Designing an antibody against the nickel-binding domain of NikR

A methionine sits on a helix of our target, offering a flexible, greasy side chain. Along the same helix lie a lysine, an alanine and two glycines, and beside it runs a strand whose backbone is available for hydrogen bonding. This surface belongs to the C-terminal nickel-binding domain of a bacterial protein related to the transcription factor NikR.

Here is the target: MEERAVGVIAIIIRDRSETANLVNETLAPFADMIIGRMGLPYHERNLNLITLMVDATTDRIGALTGKIGMIEGVTVKSTLAKL

And here is the starting antibody Fv: VH: EVQLVESGGGLVQPGGSLRLSCAASGFTVSRHIMNWVRQAPGKGLEWVGEIEPSDDKSTTHYAESVKGRFTISRDDSKNSLYLQMNSLKTEDTAVYYCARTIIGYSDDIFYFLGLDPWGQGTTVTVSS VL: DIVMTQTPLSLSVTPGQPASISCKSSQSYLDDSGNRYLNWVLQKPGQSPQRLIYEASKRFSGVPDRFSGSGSGTDFTLKISRVEAEDVGVYYCMQFGIFPTFGQGTKLEIK

Modelled complex:
């Protein structure tokens, strides 16, 4: 049984050029599950902020966010509603 | 019950090729990060590579020792994982395991808990 | 790259006595304690590896309570309070950040 979830993923990137590129490269193969995205380069605090709205199985959401969260300088948190 | 079974091991000469298979039951391979791990005779465990649960089936990562020679793929209709090994060397002699990455969730954070299940392994011997 | 170093590499223990295995990683994950990513894996003779400990100290289901893990940062320890014959095998620590990295293994034998 496929357990799907809809939710929001918050990504906070400490401002380094290679970190932001790596986050975007990690997201690209999972673009199919992203139903909305907002990004904000917040130069005042040297941060990049990304919010993703997603619709996917929790297994796929976990694989994506687990990968991103292991990148040095990146914090990822998820709030999910199961369907 | 979740289970992985490897097959396709055998004896091959240096420079040869071999394709390993890993059949999964009790879960859907295309939803998980899947790994190959090997163990040379009398030696420890060495991670070989992974395939991500992306739609294009092409997002893979490899240990430096096998990069360019080994290719991981999956067949979603057969719920199976594959390891294509080319340009084999004697140091590739090992028991090869497939294993599933398991994911934890704590404090709104997903993270990798470990590998479970492991298959029973298939032996590859690269020898003249 | 992360290097995981285990000591000792071999351990011979009288049944009923405790055993202790050390694991040191070459670096910790900067935004965490490091505990979340530390695993212990057991490979019994002639078998495939099996999960033992996750999050440095938590036992997987079915793992006897004589196994305990501890440590944080870069220094971790697996202890067996009273070694039994079924505990023989090779113990690996594994740090699972983005990709799994294994220690060299510690072979546990009965005297």

Every structure here is computed, and each outcome reflects a prediction about the interface, with no affinity measured. Residues are numbered sequentially along each chain, without an antibody numbering scheme.

At the start, the light chain gathers around that methionine, target Met70. Heavy-chain CDR-H1 and CDR-H2 cover the helix from Asp59 to Lys67 and the neighbouring loops, while CDR-H3 spans the helix and the strand around Ser78. Each round mutates the best design so far, which we call the parent, and is judged against it.

Round 1. Heavy-chain Arg31Tyr ranks better. In CDR-H1, the arginine lies against target Glu2 and forms a salt bridge with it. The tyrosine gives up that charge pair but still touches Glu2, and it also reaches target Thr57 and Arg60. Elsewhere, heavy-chain Asp55 gains a backbone hydrogen bond with target Pro29. Broad aromatic packing seems to be worth more here than the salt bridge, and the tyrosine is carried forward.

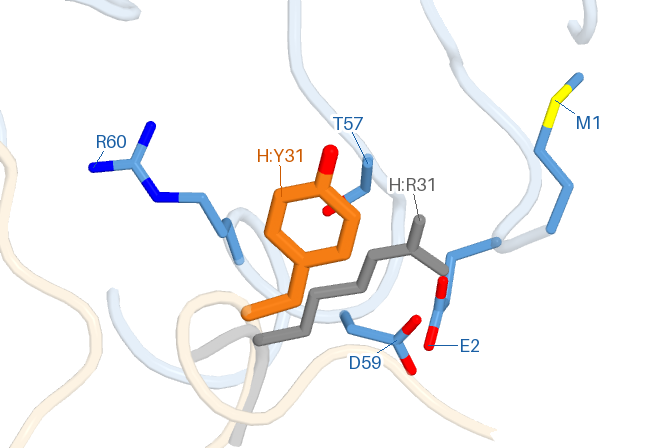
Heavy-chain Arg31Tyr, with the old side chain in gray, the new one in orange, and target residues including Glu2, Thr57 and Arg60 in blue. Each close-up shows one of several predicted models, with close polar atoms joined by dashes; a bond that most other predictions lack is treated as absent in the text.

Round 2. Heavy-chain Ile103Phe is predicted to weaken binding greatly. This CDR-H3 isoleucine rests on target Gly62 and Ala63, and with phenylalanine the antibody cannot be placed reliably. Such small residues leave the helix backbone near the surface, so we might infer that a large, rigid ring fits poorly there. We keep the parent.

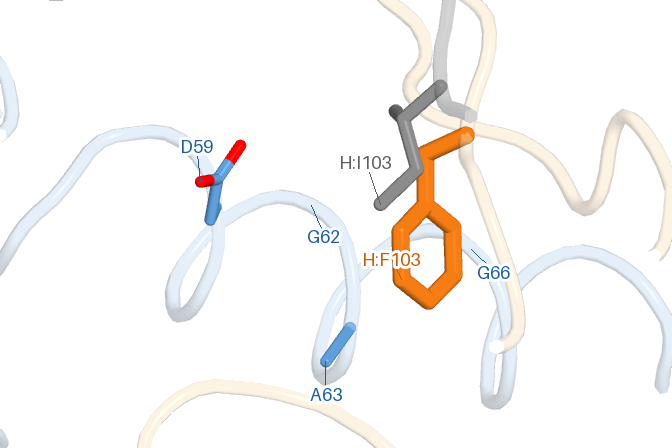
Heavy-chain Ile103Phe beside target Asp59, Gly62, Ala63 and Gly66.

Round 3. With heavy-chain Asp55Glu and light-chain Ile98Leu together, predicted binding is improved. In CDR-H2, the glutamate stays against target Asp32, so like charges remain close, and it loses the aspartate's hydrogen bonds to the backbones of target Pro29 and Asp32. In CDR-L3, the leucine keeps the contact with target Met70 and adds Lys67, whose long hydrocarbon stem suits a nonpolar partner. That packing may help, but we cannot separate the two mutations. Both enter the parent.

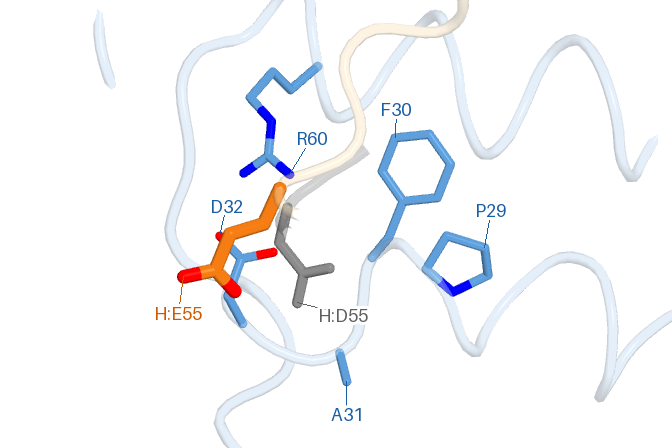
Heavy-chain Asp55Glu near target Pro29, Phe30, Asp32 and Arg60.

Round 4. Heavy-chain Phe110Lys ranks far lower. The parent's CDR-H3 phenylalanine lies between helix and strand, touching target Thr58, Ile61, Gly62, Ser78 and Leu80. The lysine variant yields no trustworthy model of the complex. A likely reason is that it removes a broad hydrophobic face and brings a charge to a largely nonpolar patch. The phenylalanine stays.

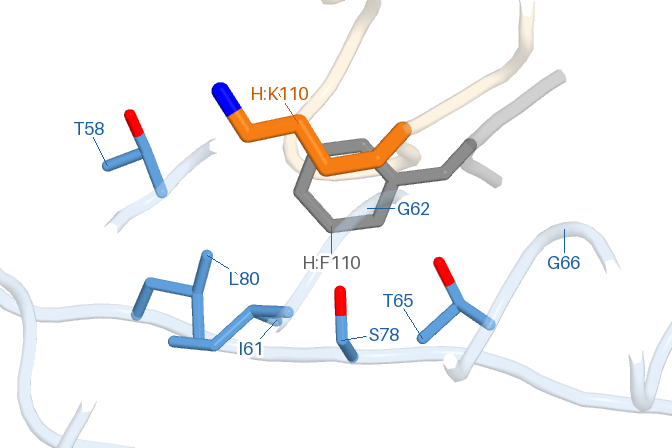
Heavy-chain Phe110Lys among target Thr58, Ile61, Gly62, Ser78 and Leu80.

Round 5. Light-chain Tyr29Leu is expected to make a much weaker binder. The CDR-L1 tyrosine leans on target Met70, whereas the leucine has no lasting contact with the target. Light-chain Asp31 now touches the methionine, apparently a poor substitute. Aromatic rings pair well with methionine sulfur, and leucine probably lacks both that chemistry and the reach. We retain the tyrosine.

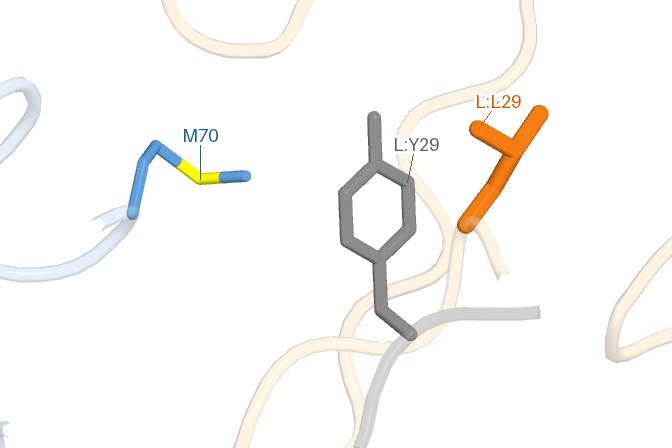
Light-chain Tyr29Leu beside target Met70.

Round 6. Heavy-chain Asp108Tyr is predicted to strengthen binding. The CDR-H3 aspartate touches target Lys77 and makes a backbone-to-backbone hydrogen bond with Ser78. The tyrosine preserves both and also packs against Ser78. The aspartate has no salt bridge with that lysine to lose, so the ring plausibly covers more of the strand at little cost. This design becomes the parent.

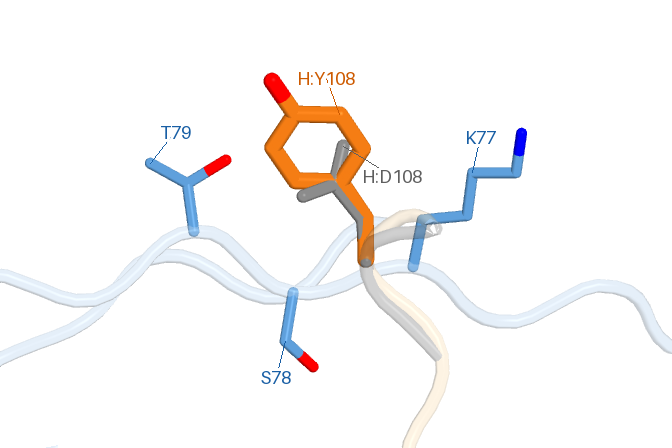
Heavy-chain Asp108Tyr alongside target Lys77, Ser78 and Thr79.

Round 7. With heavy-chain Ile109Tyr, predicted binding is sharply reduced. The isoleucine, next along CDR-H3, sits against target Lys77, while the tyrosine only grazes Val76. Heavy-chain Ile33 also loses touch with target Lys67. This position may need a compact, branched shape to seat the loop, even though its neighbour accepts a ring. The parent stands.

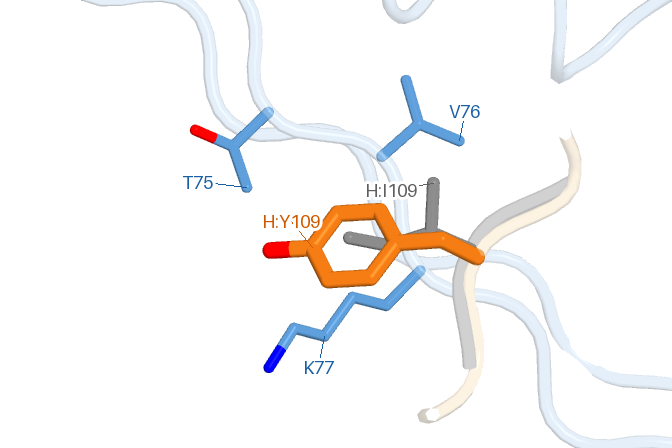
Heavy-chain Ile109Tyr with target Thr75, Val76 and Lys77.

Round 8. The heavy-chain pair His32Tyr and Ile103Phe ranks far worse. In the parent, the CDR-H1 histidine touches target Asp59 and the isoleucine covers Gly62 and Ala63. The mutant's placement is too uncertain for us to read new contacts. Round 2 makes the phenylalanine the suspect, and we learn little about the tyrosine. Neither is kept.

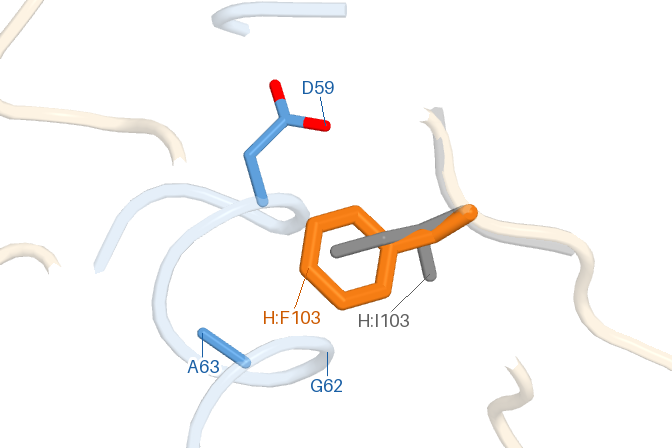
Heavy-chain Ile103Phe near target Asp59, Gly62 and Ala63.

Round 9. Combining heavy-chain Ile102Arg and Ile103Phe greatly reduces predicted binding. Heavy-chain Ile102 has no stable contact, but its replacement forms a salt bridge with target Asp59. The phenylalanine stays over target Gly62 and Ala63 and adds a backbone hydrogen bond to Asp59. The antibody shifts, however, gaining contacts at target Glu2, Pro29 and Leu80 while heavy-chain Ile33 and Glu52 stop packing on target Lys67, and heavy-chain Thr28 loses its backbone bond to Glu2. New polar contacts apparently do not repay the disturbed fit, and we discard both mutations.

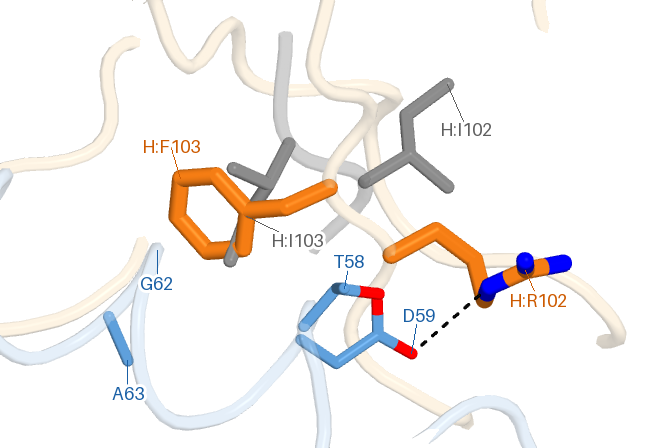
Heavy-chain Ile102Arg and Ile103Phe with target Thr58, Asp59, Gly62 and Ala63.

Round 10. Heavy-chain Ile103Phe, now alone on the current parent, ranks far lower. The ring touches target Gly62 and Ala63, just as the isoleucine does. Further along the loop, heavy-chain Asp107 gains a salt bridge with target Lys77, and heavy-chain Phe110 loses target Thr58. The extra bulk may displace CDR-H3, although these modest changes hardly explain so large a drop. The isoleucine remains.

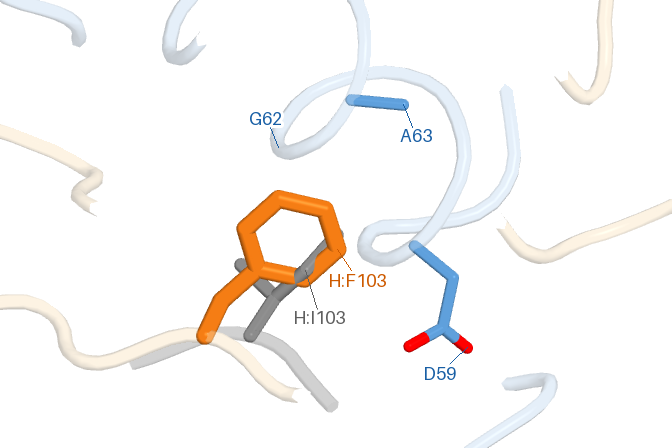
Heavy-chain Ile103Phe facing target Asp59, Gly62 and Ala63.

Round 11. Heavy-chain Glu52Ile plus Ile103Phe is expected to give a far weaker binder. The CDR-H2 glutamate forms a salt bridge with target Lys67, and the isoleucine replacing it turns to Pro29 and Phe30. The new phenylalanine again covers target Gly62 and Ala63, while heavy-chain Phe110 loses Thr58 and Ser78. Gains elsewhere, including heavy-chain Phe112 reaching target Met70, bring no rescue. Because Ile103Phe does so poorly alone, we cannot tell what the lost salt bridge costs. The parent is unchanged.

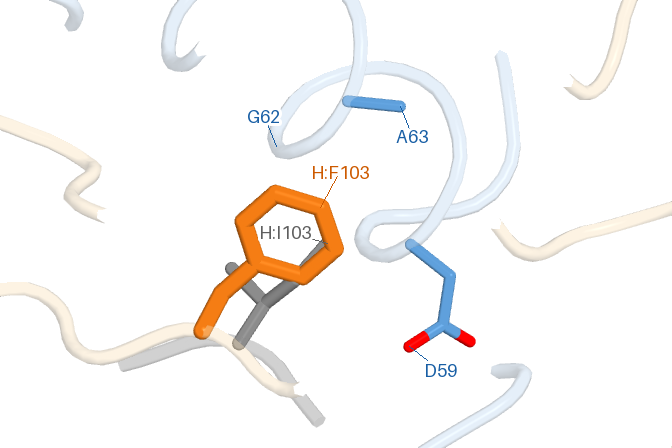
Heavy-chain Ile103Phe shown with target Asp59, Gly62 and Ala63.

Round 12. Light-chain Ser33Asn leaves predicted binding essentially unchanged. Neither side chain at this CDR-L1 position makes a persistent contact with the target, so exchanging one small polar group for another presumably matters little. We continue with serine.

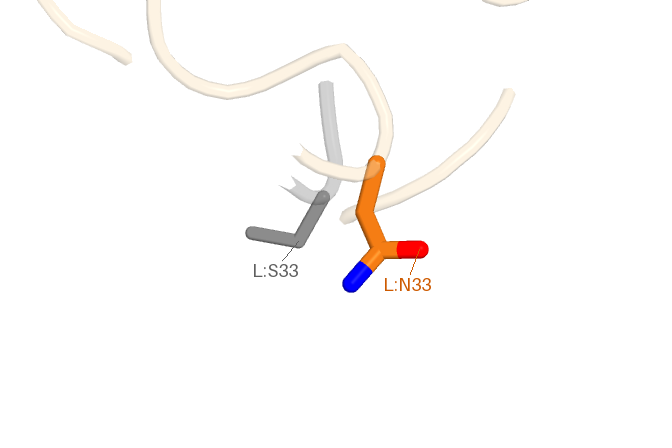
Light-chain Ser33Asn, with no target residue close enough to be drawn.

Round 13. Heavy-chain Ile109Tyr with light-chain Gly34Ala ranks much worse. This time the tyrosine keeps the contact with target Lys77 and adds Val76, though heavy-chain Ile33 again loses target Lys67. The CDR-L1 position holds no steady contact as either glycine or alanine. Given round 7, the tyrosine is the likelier cause, which suggests that merely touching Lys77 is not enough. Both mutations are set aside.

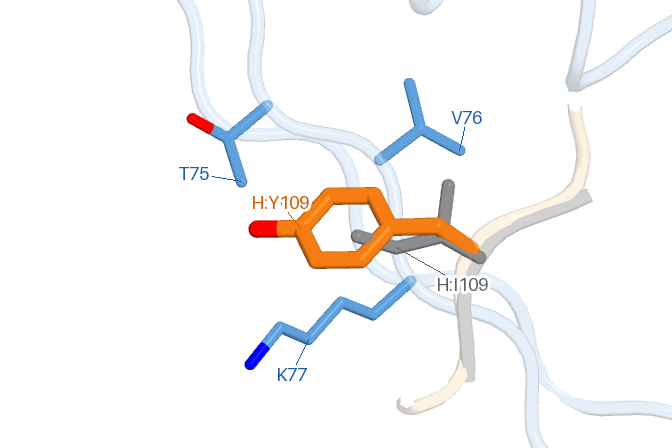
Heavy-chain Ile109Tyr beside target Thr75, Val76 and Lys77.

Round 14. Heavy-chain Tyr31Ser and Pro53Ser together are predicted to weaken binding severely. The parent's tyrosine covers target Glu2, Thr57 and Arg60. Its CDR-H2 proline fits against target Phe30 and Ala63, with a backbone hydrogen bond to Arg60. With two serines, no dependable arrangement emerges. Lost packing surface and a looser loop could both contribute, but we cannot divide the blame. We stay with the parent.

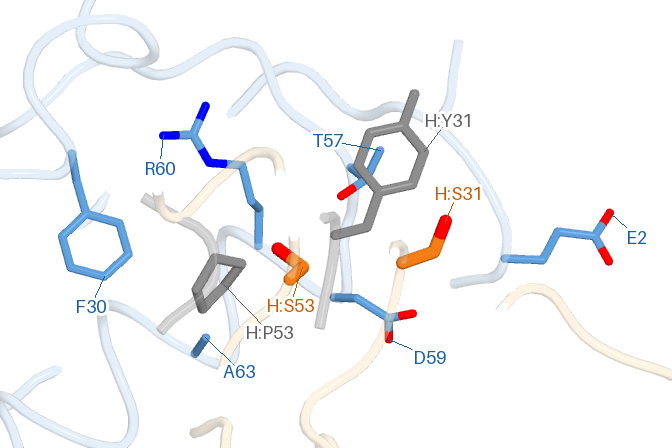
Heavy-chain Tyr31Ser and Pro53Ser among target Glu2, Phe30, Thr57, Arg60 and Ala63.

Round 15. The heavy-chain pair His32Tyr and Ile33Leu ranks about level with the parent. In CDR-H1, the tyrosine keeps target Asp59 and adds packing and a hydrogen bond with Glu2. The leucine keeps target Ala63 but lets go of Lys67. Meanwhile, heavy-chain Ile103 gains target Asp59, and heavy-chain Glu55 stops packing on target Asp32. Gains and losses may cancel, and neither mutation is adopted.

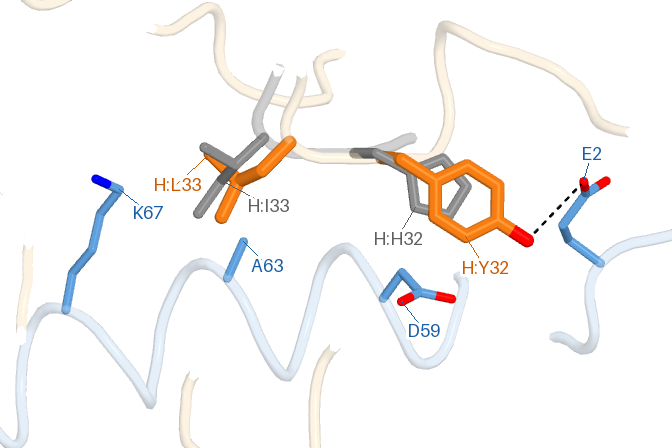
Heavy-chain His32Tyr and Ile33Leu with target Glu2, Asp59, Ala63 and Lys67.

Round 16. For heavy-chain Pro53Ile, predicted binding is greatly reduced. The backbone hydrogen bond to target Arg60 survives, but the side chain moves from Phe30 and Ala63 to the charged Asp59 and Arg60. Nearby contacts rearrange too: heavy-chain Tyr31 loses target Thr57, and heavy-chain Thr28 loses its backbone bond to Glu2. Proline's compact ring probably both fits the nonpolar patch and holds the loop in shape. We keep it.

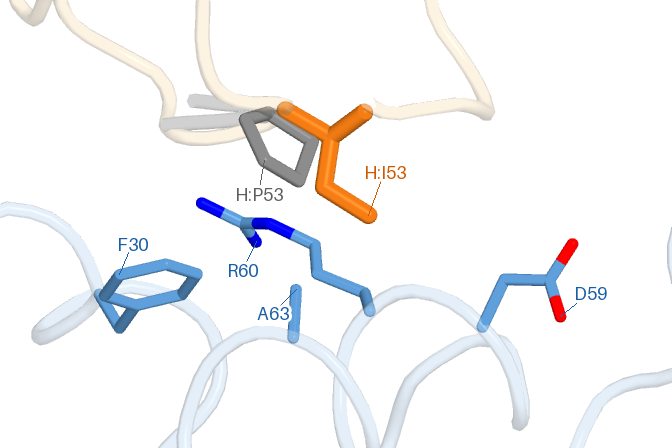
Heavy-chain Pro53Ile near target Phe30, Asp59, Arg60 and Ala63.

Round 17. Heavy-chain Tyr31Leu with Ile109Ala ranks far lower. The leucine touches target Glu2, Thr57 and Arg60, as the tyrosine does. The alanine no longer holds target Lys77, and heavy-chain Ile33 loses Lys67. The contacts point toward alanine being too small, although the leucine is not tested alone and may share the cost. Neither is carried forward.

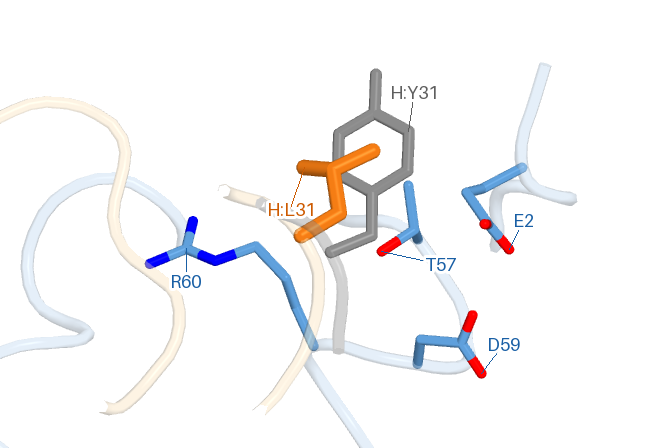
Heavy-chain Tyr31Leu beside target Glu2, Thr57, Asp59 and Arg60.

Our best design is therefore the one from round 6, carrying heavy-chain Arg31Tyr, Asp55Glu and Asp108Tyr and light-chain Ile98Leu. It ranks far better than the start, and its interface is predicted with confidence.

Here is its sequence: VH: EVQLVESGGGLVQPGGSLRLSCAASGFTVSYHIMNWVRQAPGKGLEWVGEIEPSEDKSTTHYAESVKGRFTISRDDSKNSLYLQMNSLKTEDTAVYYCARTIIGYSDYIFYFLGLDPWGQGTTVTVSS VL: DIVMTQTPLSLSVTPGQPASISCKSSQSYLDDSGNRYLNWVLQKPGQSPQRLIYEASKRFSGVPDRFSGSGSGTDFTLKISRVEAEDVGVYYCMQFGLFPTFGQGTKLEIK

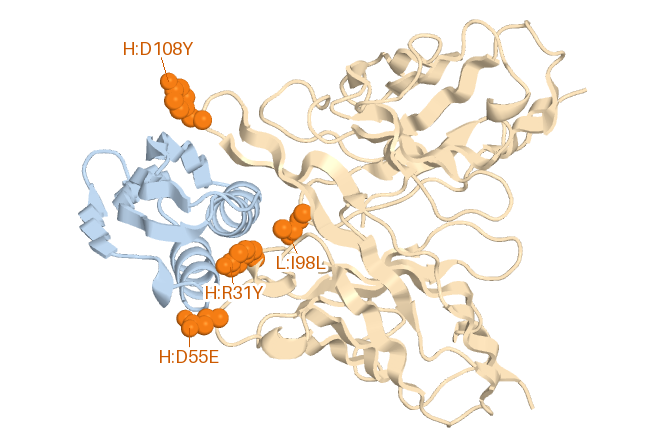
The whole final complex, with the target in pale blue, the antibody in pale orange, and side chains that differ from the start as orange spheres.

So what does this target want? The predictions favor aromatic rings in particular places: heavy-chain Phe110 between the target's helix and strand, heavy-chain Tyr31 across Glu2, Thr57 and Arg60, heavy-chain Tyr108 along Lys77 and Ser78 with its backbone hydrogen bond intact, and light-chain Tyr29 on Met70. They favor heavy-chain Glu55 and light-chain Leu98 as a pair. The best model also meets target Lys67 with the acidic heavy-chain Glu50 and Glu52, though no round isolates their value.

Elsewhere the predictions favor compact, nonpolar side chains: heavy-chain Ile103 over target Gly62 and Ala63, heavy-chain Pro53 against Phe30 and Ala63, and heavy-chain Ile109 beside Lys77. They argue against rings at heavy-chain positions 103 and 109, lysine at heavy-chain 110, leucine at light-chain 29, and replacing that proline. On this surface, an added contact is worth pursuing only if the existing fit against the helix and strand survives it.